A lone histidine sits among the valines and leucines of a mostly helical site on NifW, the nitrogenase-stabilizing/protective protein of Azorhizobium caulinodans. NifW is the target here for an 81-residue minibinder.

Target sequence: MATAGGILDQLNKASSAEDFFALLEVDYDPQVVNVVRLHILRRMGQYLVSENFEGQADDAIRARCKEVLEQAYADFLASSPLQERVFKVLKEAAQPPKPKPMVSLTVLK

Starting binder: SSLVEELFLRLADIALEEGLEGLIEGMREVRKKVSRKDFMEIFEMILKTARNMGIYFGESEEEVNYLVNALERQIIERVLN

Nothing here is measured: every structure and outcome is a prediction. Each candidate makes swaps in the template, the best binder so far, and replaces it only by doing better.

## Candidate 1

Is A12->F + M53->F + F57->Y likely to make the binder stickier?

Result: Yes, likely stickier, and this becomes the template. The starting binder has no reliable placement. Now its F12 rests against NifW's H39 and V86, its F53 fills a largely greasy patch, and its Y57 hydrogen-bonds to the target backbone at F76. Added aromatic surface plausibly helps, though the swaps share the credit.

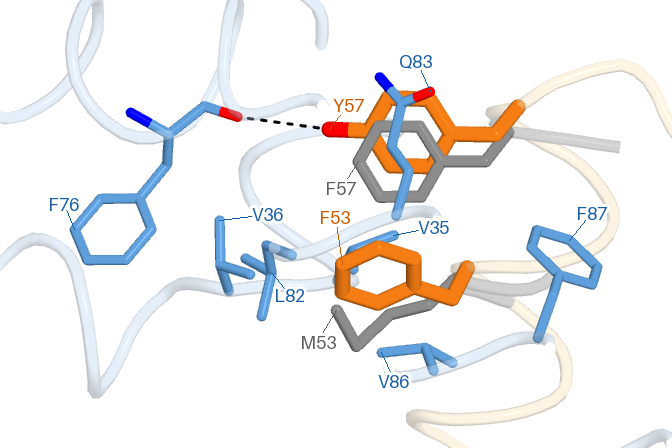
F57->Y and M53->F near target V35, F76 and F87, with old side chains gray, new ones orange and target residues blue. Here and below, any dashes link polar atoms that lie close in one sampled model; the discussion ignores those that don't recur across predictions.

## Candidate 2

Would L16->I + E59->L + L71->M tighten or loosen the grip?

Result: Neither, likely, so the template stays. Binder positions 16 and 59 keep their partners, while 71 keeps target A93 but loses L90.

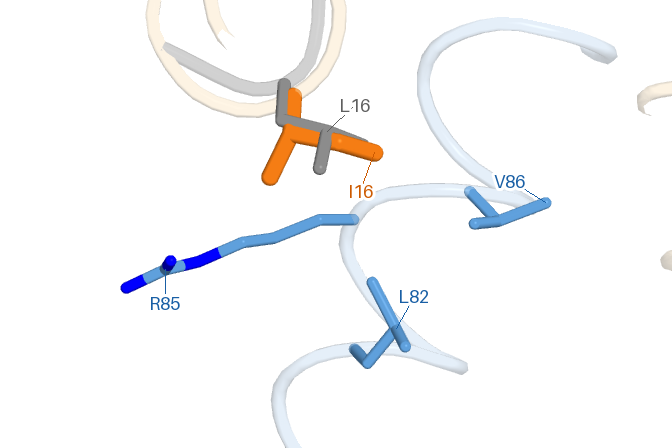
L16->I beside target L82, R85 and V86.

## Candidate 3

What is the verdict on L9->F + L20->F + T49->D: tighter, looser or the same?

Result: Predicted tighter, and all three carry forward. At binder position 49, a threonine that only grazes NifW becomes an aspartate hydrogen-bonded to its H39, a natural polar pairing. The binder's F9 adds contact with target R42, while its F20 keeps leucine's partners. The hydrogen bond is an appealing explanation, but is not tested alone.

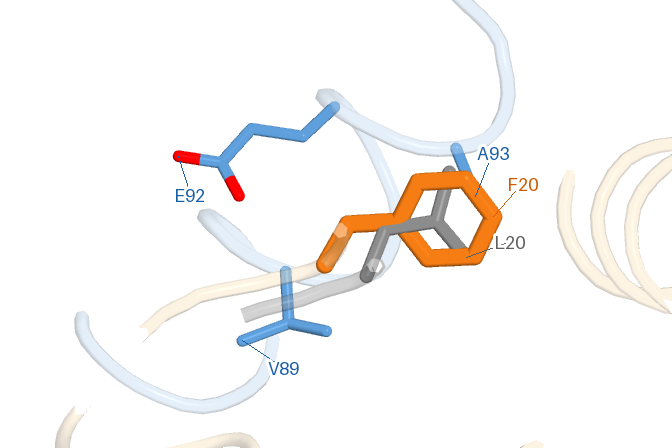
L20->F beside target V89, E92 and A93.

## Candidate 4

Compared with the template, does F20->I + F53->L + A70->W improve binding?

Result: No, predicted binding declines sharply, and no dependable complex emerges. Two contacting rings disappear, and a bulky tryptophan replaces the alanine against target A94. Either lost packing or crowding could be responsible.

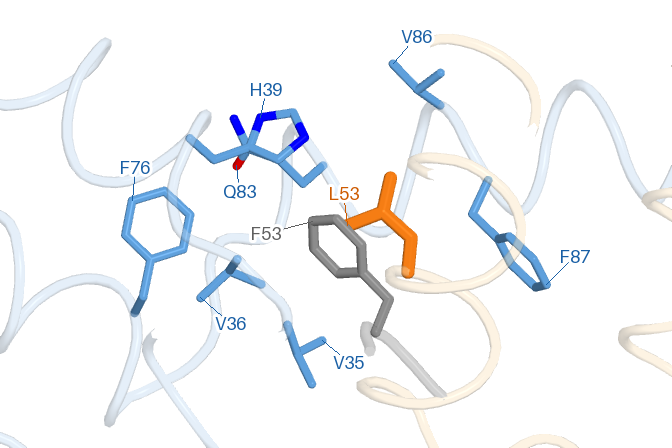
F53->L among target V35, H39, F76 and V86.

## Candidate 5

Is F9->L + F53->M + Y57->F likely to make the binder stickier?

Result: No, likely unchanged. Without its hydroxyl, binder residue 57 loses the hydrogen bond to target F76. Meanwhile, the binder's M53 picks up target V35 and V36, and its L9 gains a backbone hydrogen bond to target R42, perhaps compensating.

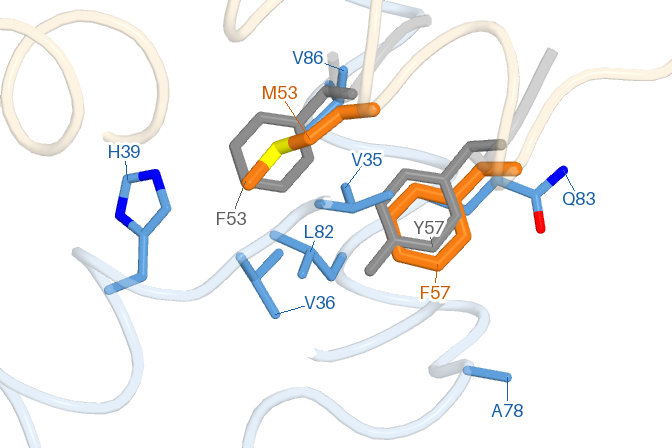
Y57->F and F53->M near target V35, V36, A78 and Q83.

## Candidate 6

Would F53->M + Y57->F + A70->G tighten or loosen the grip?

Result: Loosen it, by prediction. The bond to target F76 goes again, binder M53 lacks the ring's contacts with target H39 and V86, and glycine only brushes target A94. Glycine may also weaken the binder's fourth helix.

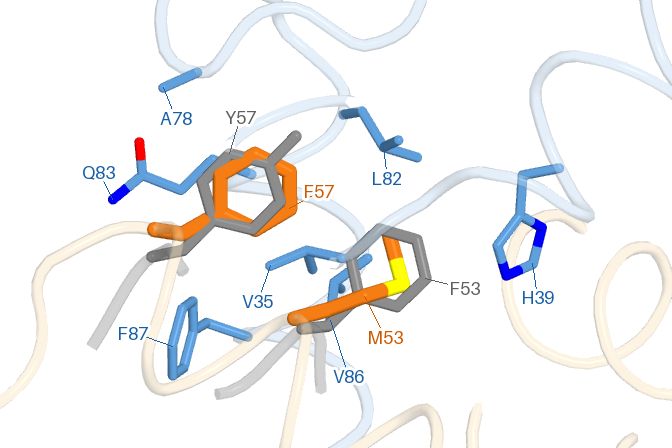
Y57->F and F53->M near target H39, L82 and F87.

## Candidate 7

Tighter, looser or the same with R28->D + A70->Y + L71->F?

Result: Predicted about the same. The new rings on the binder's fourth helix add contact with target L90 and A93 to no evident benefit, and binder residue 28 stays off the interface. Position 70 can apparently accept some bulk.

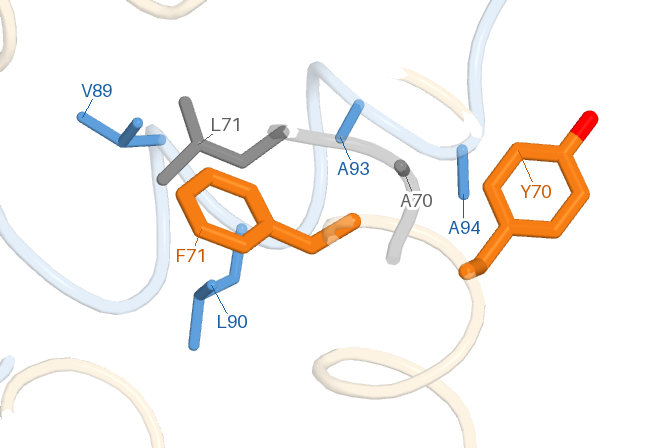
L71->F and A70->Y beside target L90, A93 and A94.

## Candidate 8

Does D13->E + F20->L + Y57->L bind better than the template?

Result: No, predicted binding declines slightly. Binder residue 13 keeps its charge but loses its salt bridge to target R42, suggesting that length matters. Leucine at 57 retains packing against target Q83 and F87 but gives up tyrosine's hydrogen bonds.

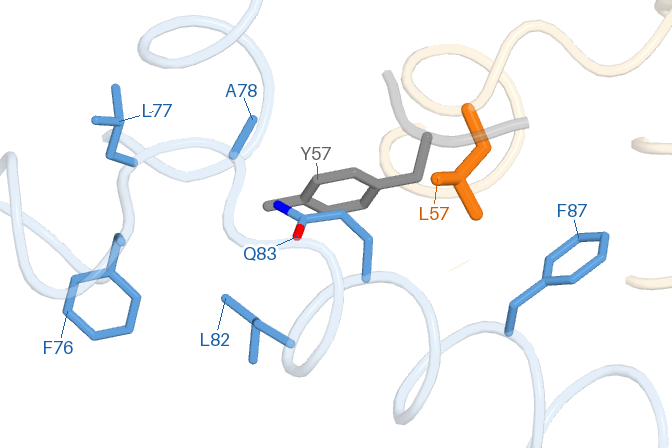
Y57->L near target F76, Q83 and F87.

## Candidate 9

Is K48->E + F53->M + Y57->F likely to make the binder stickier?

Result: No, likely less sticky. Binder residue 53 loses target H39 and F76, residue 57 loses its hydroxyl bond, and residue 48 has no lasting contact either way. Candidate 5 breaks even with the same swaps at 53 and 57, hinting that its L9 offsets a cost.

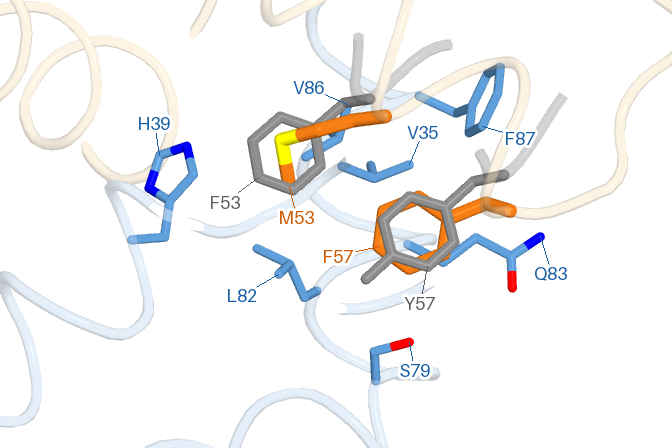
Y57->F and F53->M near target S79, L82 and V86.

## Candidate 10

Would F9->E + F12->L + L16->I tighten or loosen the grip?

Result: Loosen it greatly, in a prediction that yields no convincing arrangement. These positions on the binder's first helix normally cover target residues including L38, H39 and V86. Isoleucine is tolerated in candidate 2, so suspicion falls on losing both rings while adding a charge.

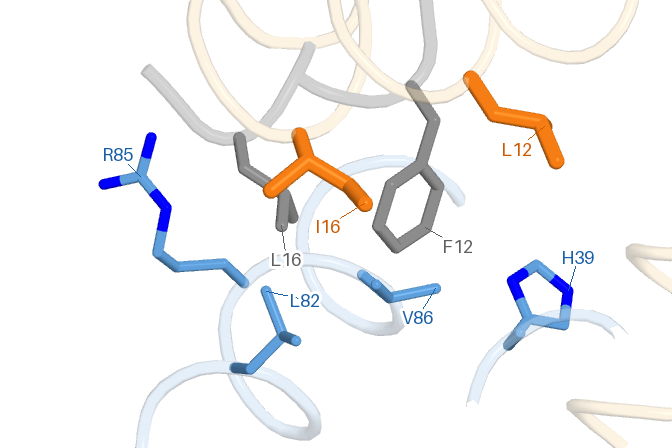
L16->I and F12->L near target H39, R85 and V86.

## Candidate 11

What is the verdict on F9->L + F12->S + F20->L: tighter, looser or the same?

Result: Predicted looser. Both leucines preserve their positions' contacts, but the small, polar serine loses target V86 and scarcely reaches H39. That makes binder position 12 the likeliest cause.

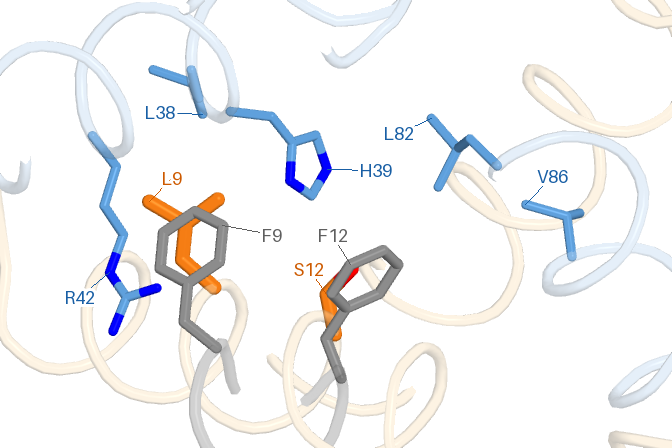
F9->L and F12->S near target L38, H39, R42 and V86.

## Candidate 12

Compared with the template, does F9->E + G54->A + Y66->E improve binding?

Result: No, predicted binding is on a par. Binder E9 trades packing on target L38 for a hydrogen bond to H39 and a salt bridge to R42, while binder residue 66 lets go of target A94. Glutamate at 9 therefore seems insufficient to explain candidate 10.

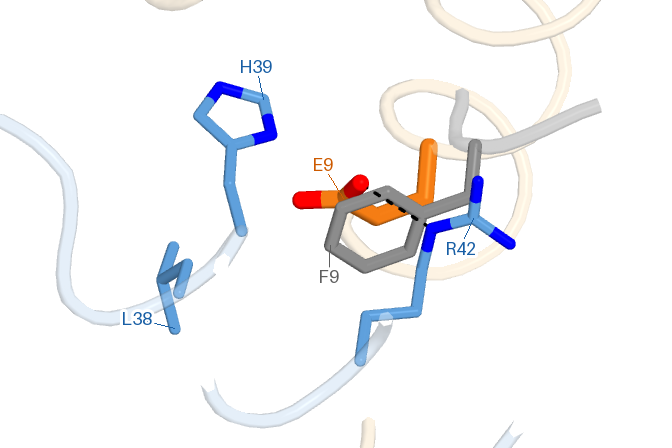
F9->E beside target L38, H39 and R42.

## Candidate 13

Is D49->T + N52->M + L67->V likely to make the binder stickier?

Result: No, likely far less sticky, with no trustworthy placement. The swaps remove the aspartate paired with target H39, replace a neighbor of target V35, and shorten the leucine lying across target F87, L90 and K91. Any of these could matter.

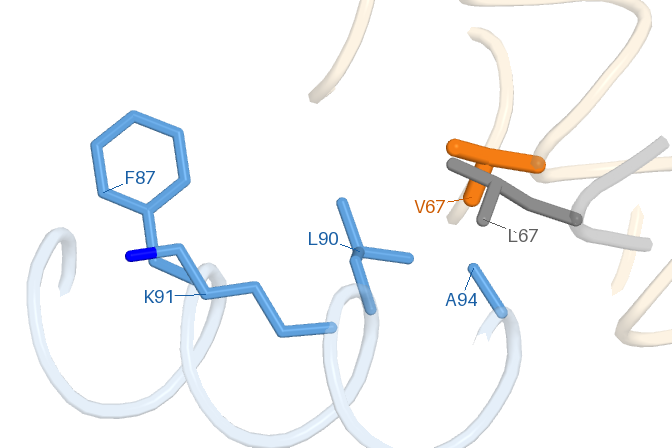
L67->V near target F87, L90 and K91.

## Candidate 14

Would L16->P + K48->E + G54->A tighten or loosen the grip?

Result: Loosen it severely, by prediction, leaving the binder's position uncertain. Proline probably disrupts the first helix, besides removing the leucine against target L82, R85 and V86. The other swaps appear in candidates 9 and 12 without such a collapse.

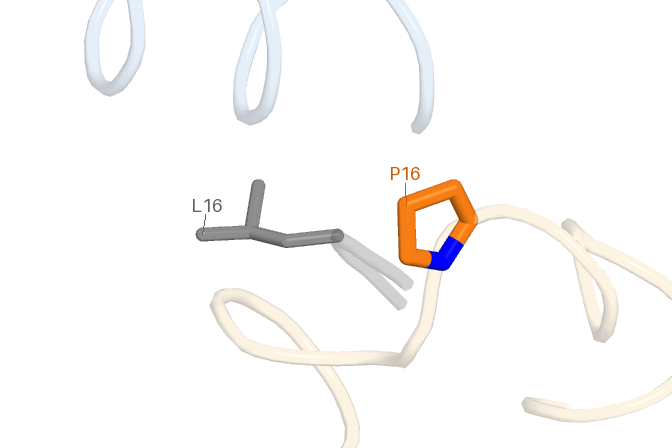
L16->P, with the old binder laid onto the new pose and no target residue near enough to draw.

## Candidate 15

Tighter, looser or the same with R36->E + A50->G + Y66->F?

Result: Expected to be about the same. Binder positions 36 and 50 make little or no contact before or after, and the lighter touch of its F66 on target A94 seems to cost little.

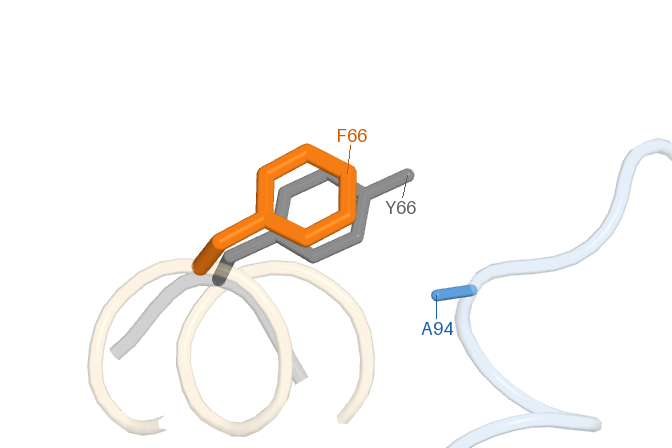
Y66->F beside target A94.

## Candidate 16

Does F9->L + F53->L + Y57->L bind better than the template?

Result: Yes, predicted binding improves, and this becomes the template. Binder L57 loses the bond to target F76 but nestles among A78, L82, Q83, V86 and F87, a mostly nonpolar patch suited to leucine. The binder's L9 keeps its partners, its D13 gains a hydrogen bond to target Q46, and its L53 only skims the surface.

Each swap also appears in a losing candidate, so context seems important. The contacts do not fully explain the gain.

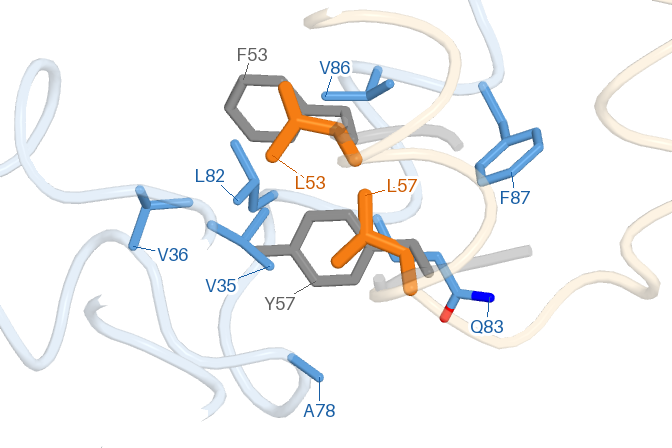
Y57->L and F53->L near target V35, L82, V86 and F87.

## Candidate 17

Is L57->Y + A70->T + Q74->F likely to make the binder stickier?

Result: No, likely far less sticky. Tyrosine restores the bond to target F76, threonine keeps target A94, and phenylalanine settles against target A93. The binder's E5 and L9 lose target L38, but the contacts offer no clear reason for so large a drop.

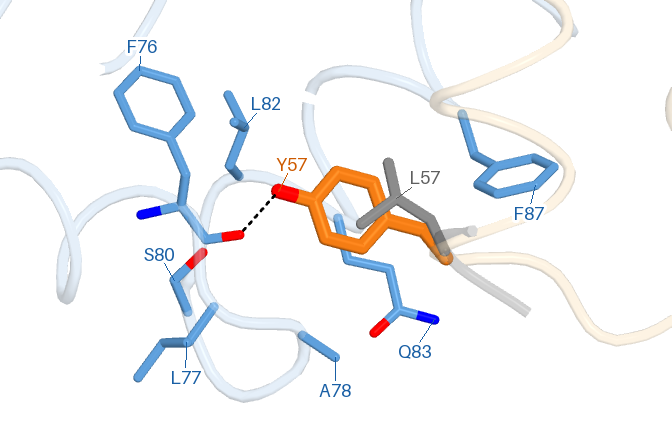
L57->Y near target F76, A78, Q83 and F87.

## What NifW wants

Candidate 16 is the best design, building on candidates 1 and 3. It is predicted to bind far better than the start, with moderate confidence in the interface. Its net swaps are A12->F + L20->F + T49->D + M53->L + F57->L.

Final binder: SSLVEELFLRLFDIALEEGFEGLIEGMREVRKKVSRKDFMEIFEMILKDARNLGIYLGESEEEVNYLVNALERQIIERVLN

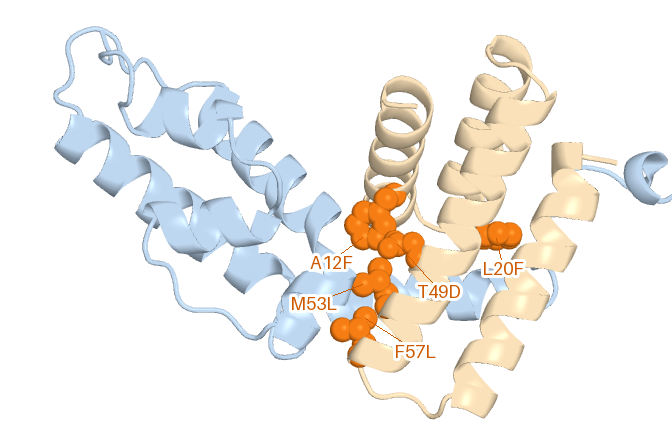
The final complex, with the target pale blue, the binder pale orange and side chains that differ from the start as orange spheres.

The predictions favor surrounding NifW's H39 with an aromatic ring at binder position 12 and a hydrogen-bonding aspartate at 49. Position 9 is more permissive, while aspartate at 13 suits target R42 and Q46.

Along the target's stretch from L82 to A94, they favor hydrophobic binder residues: leucines at 16, 57 and 67, and phenylalanine at 20. The binder's Y56 adds hydrogen bonds to the target backbone nearby, and its positions 53 and 57 need not be aromatic.

They disfavor proline in the first helix, a smaller residue at 12, and changing 49, 52 and 67 together. Since the swaps come in groups, these preferences are inferences, and an extra contact is worth keeping only when the whole design's predicted binding improves.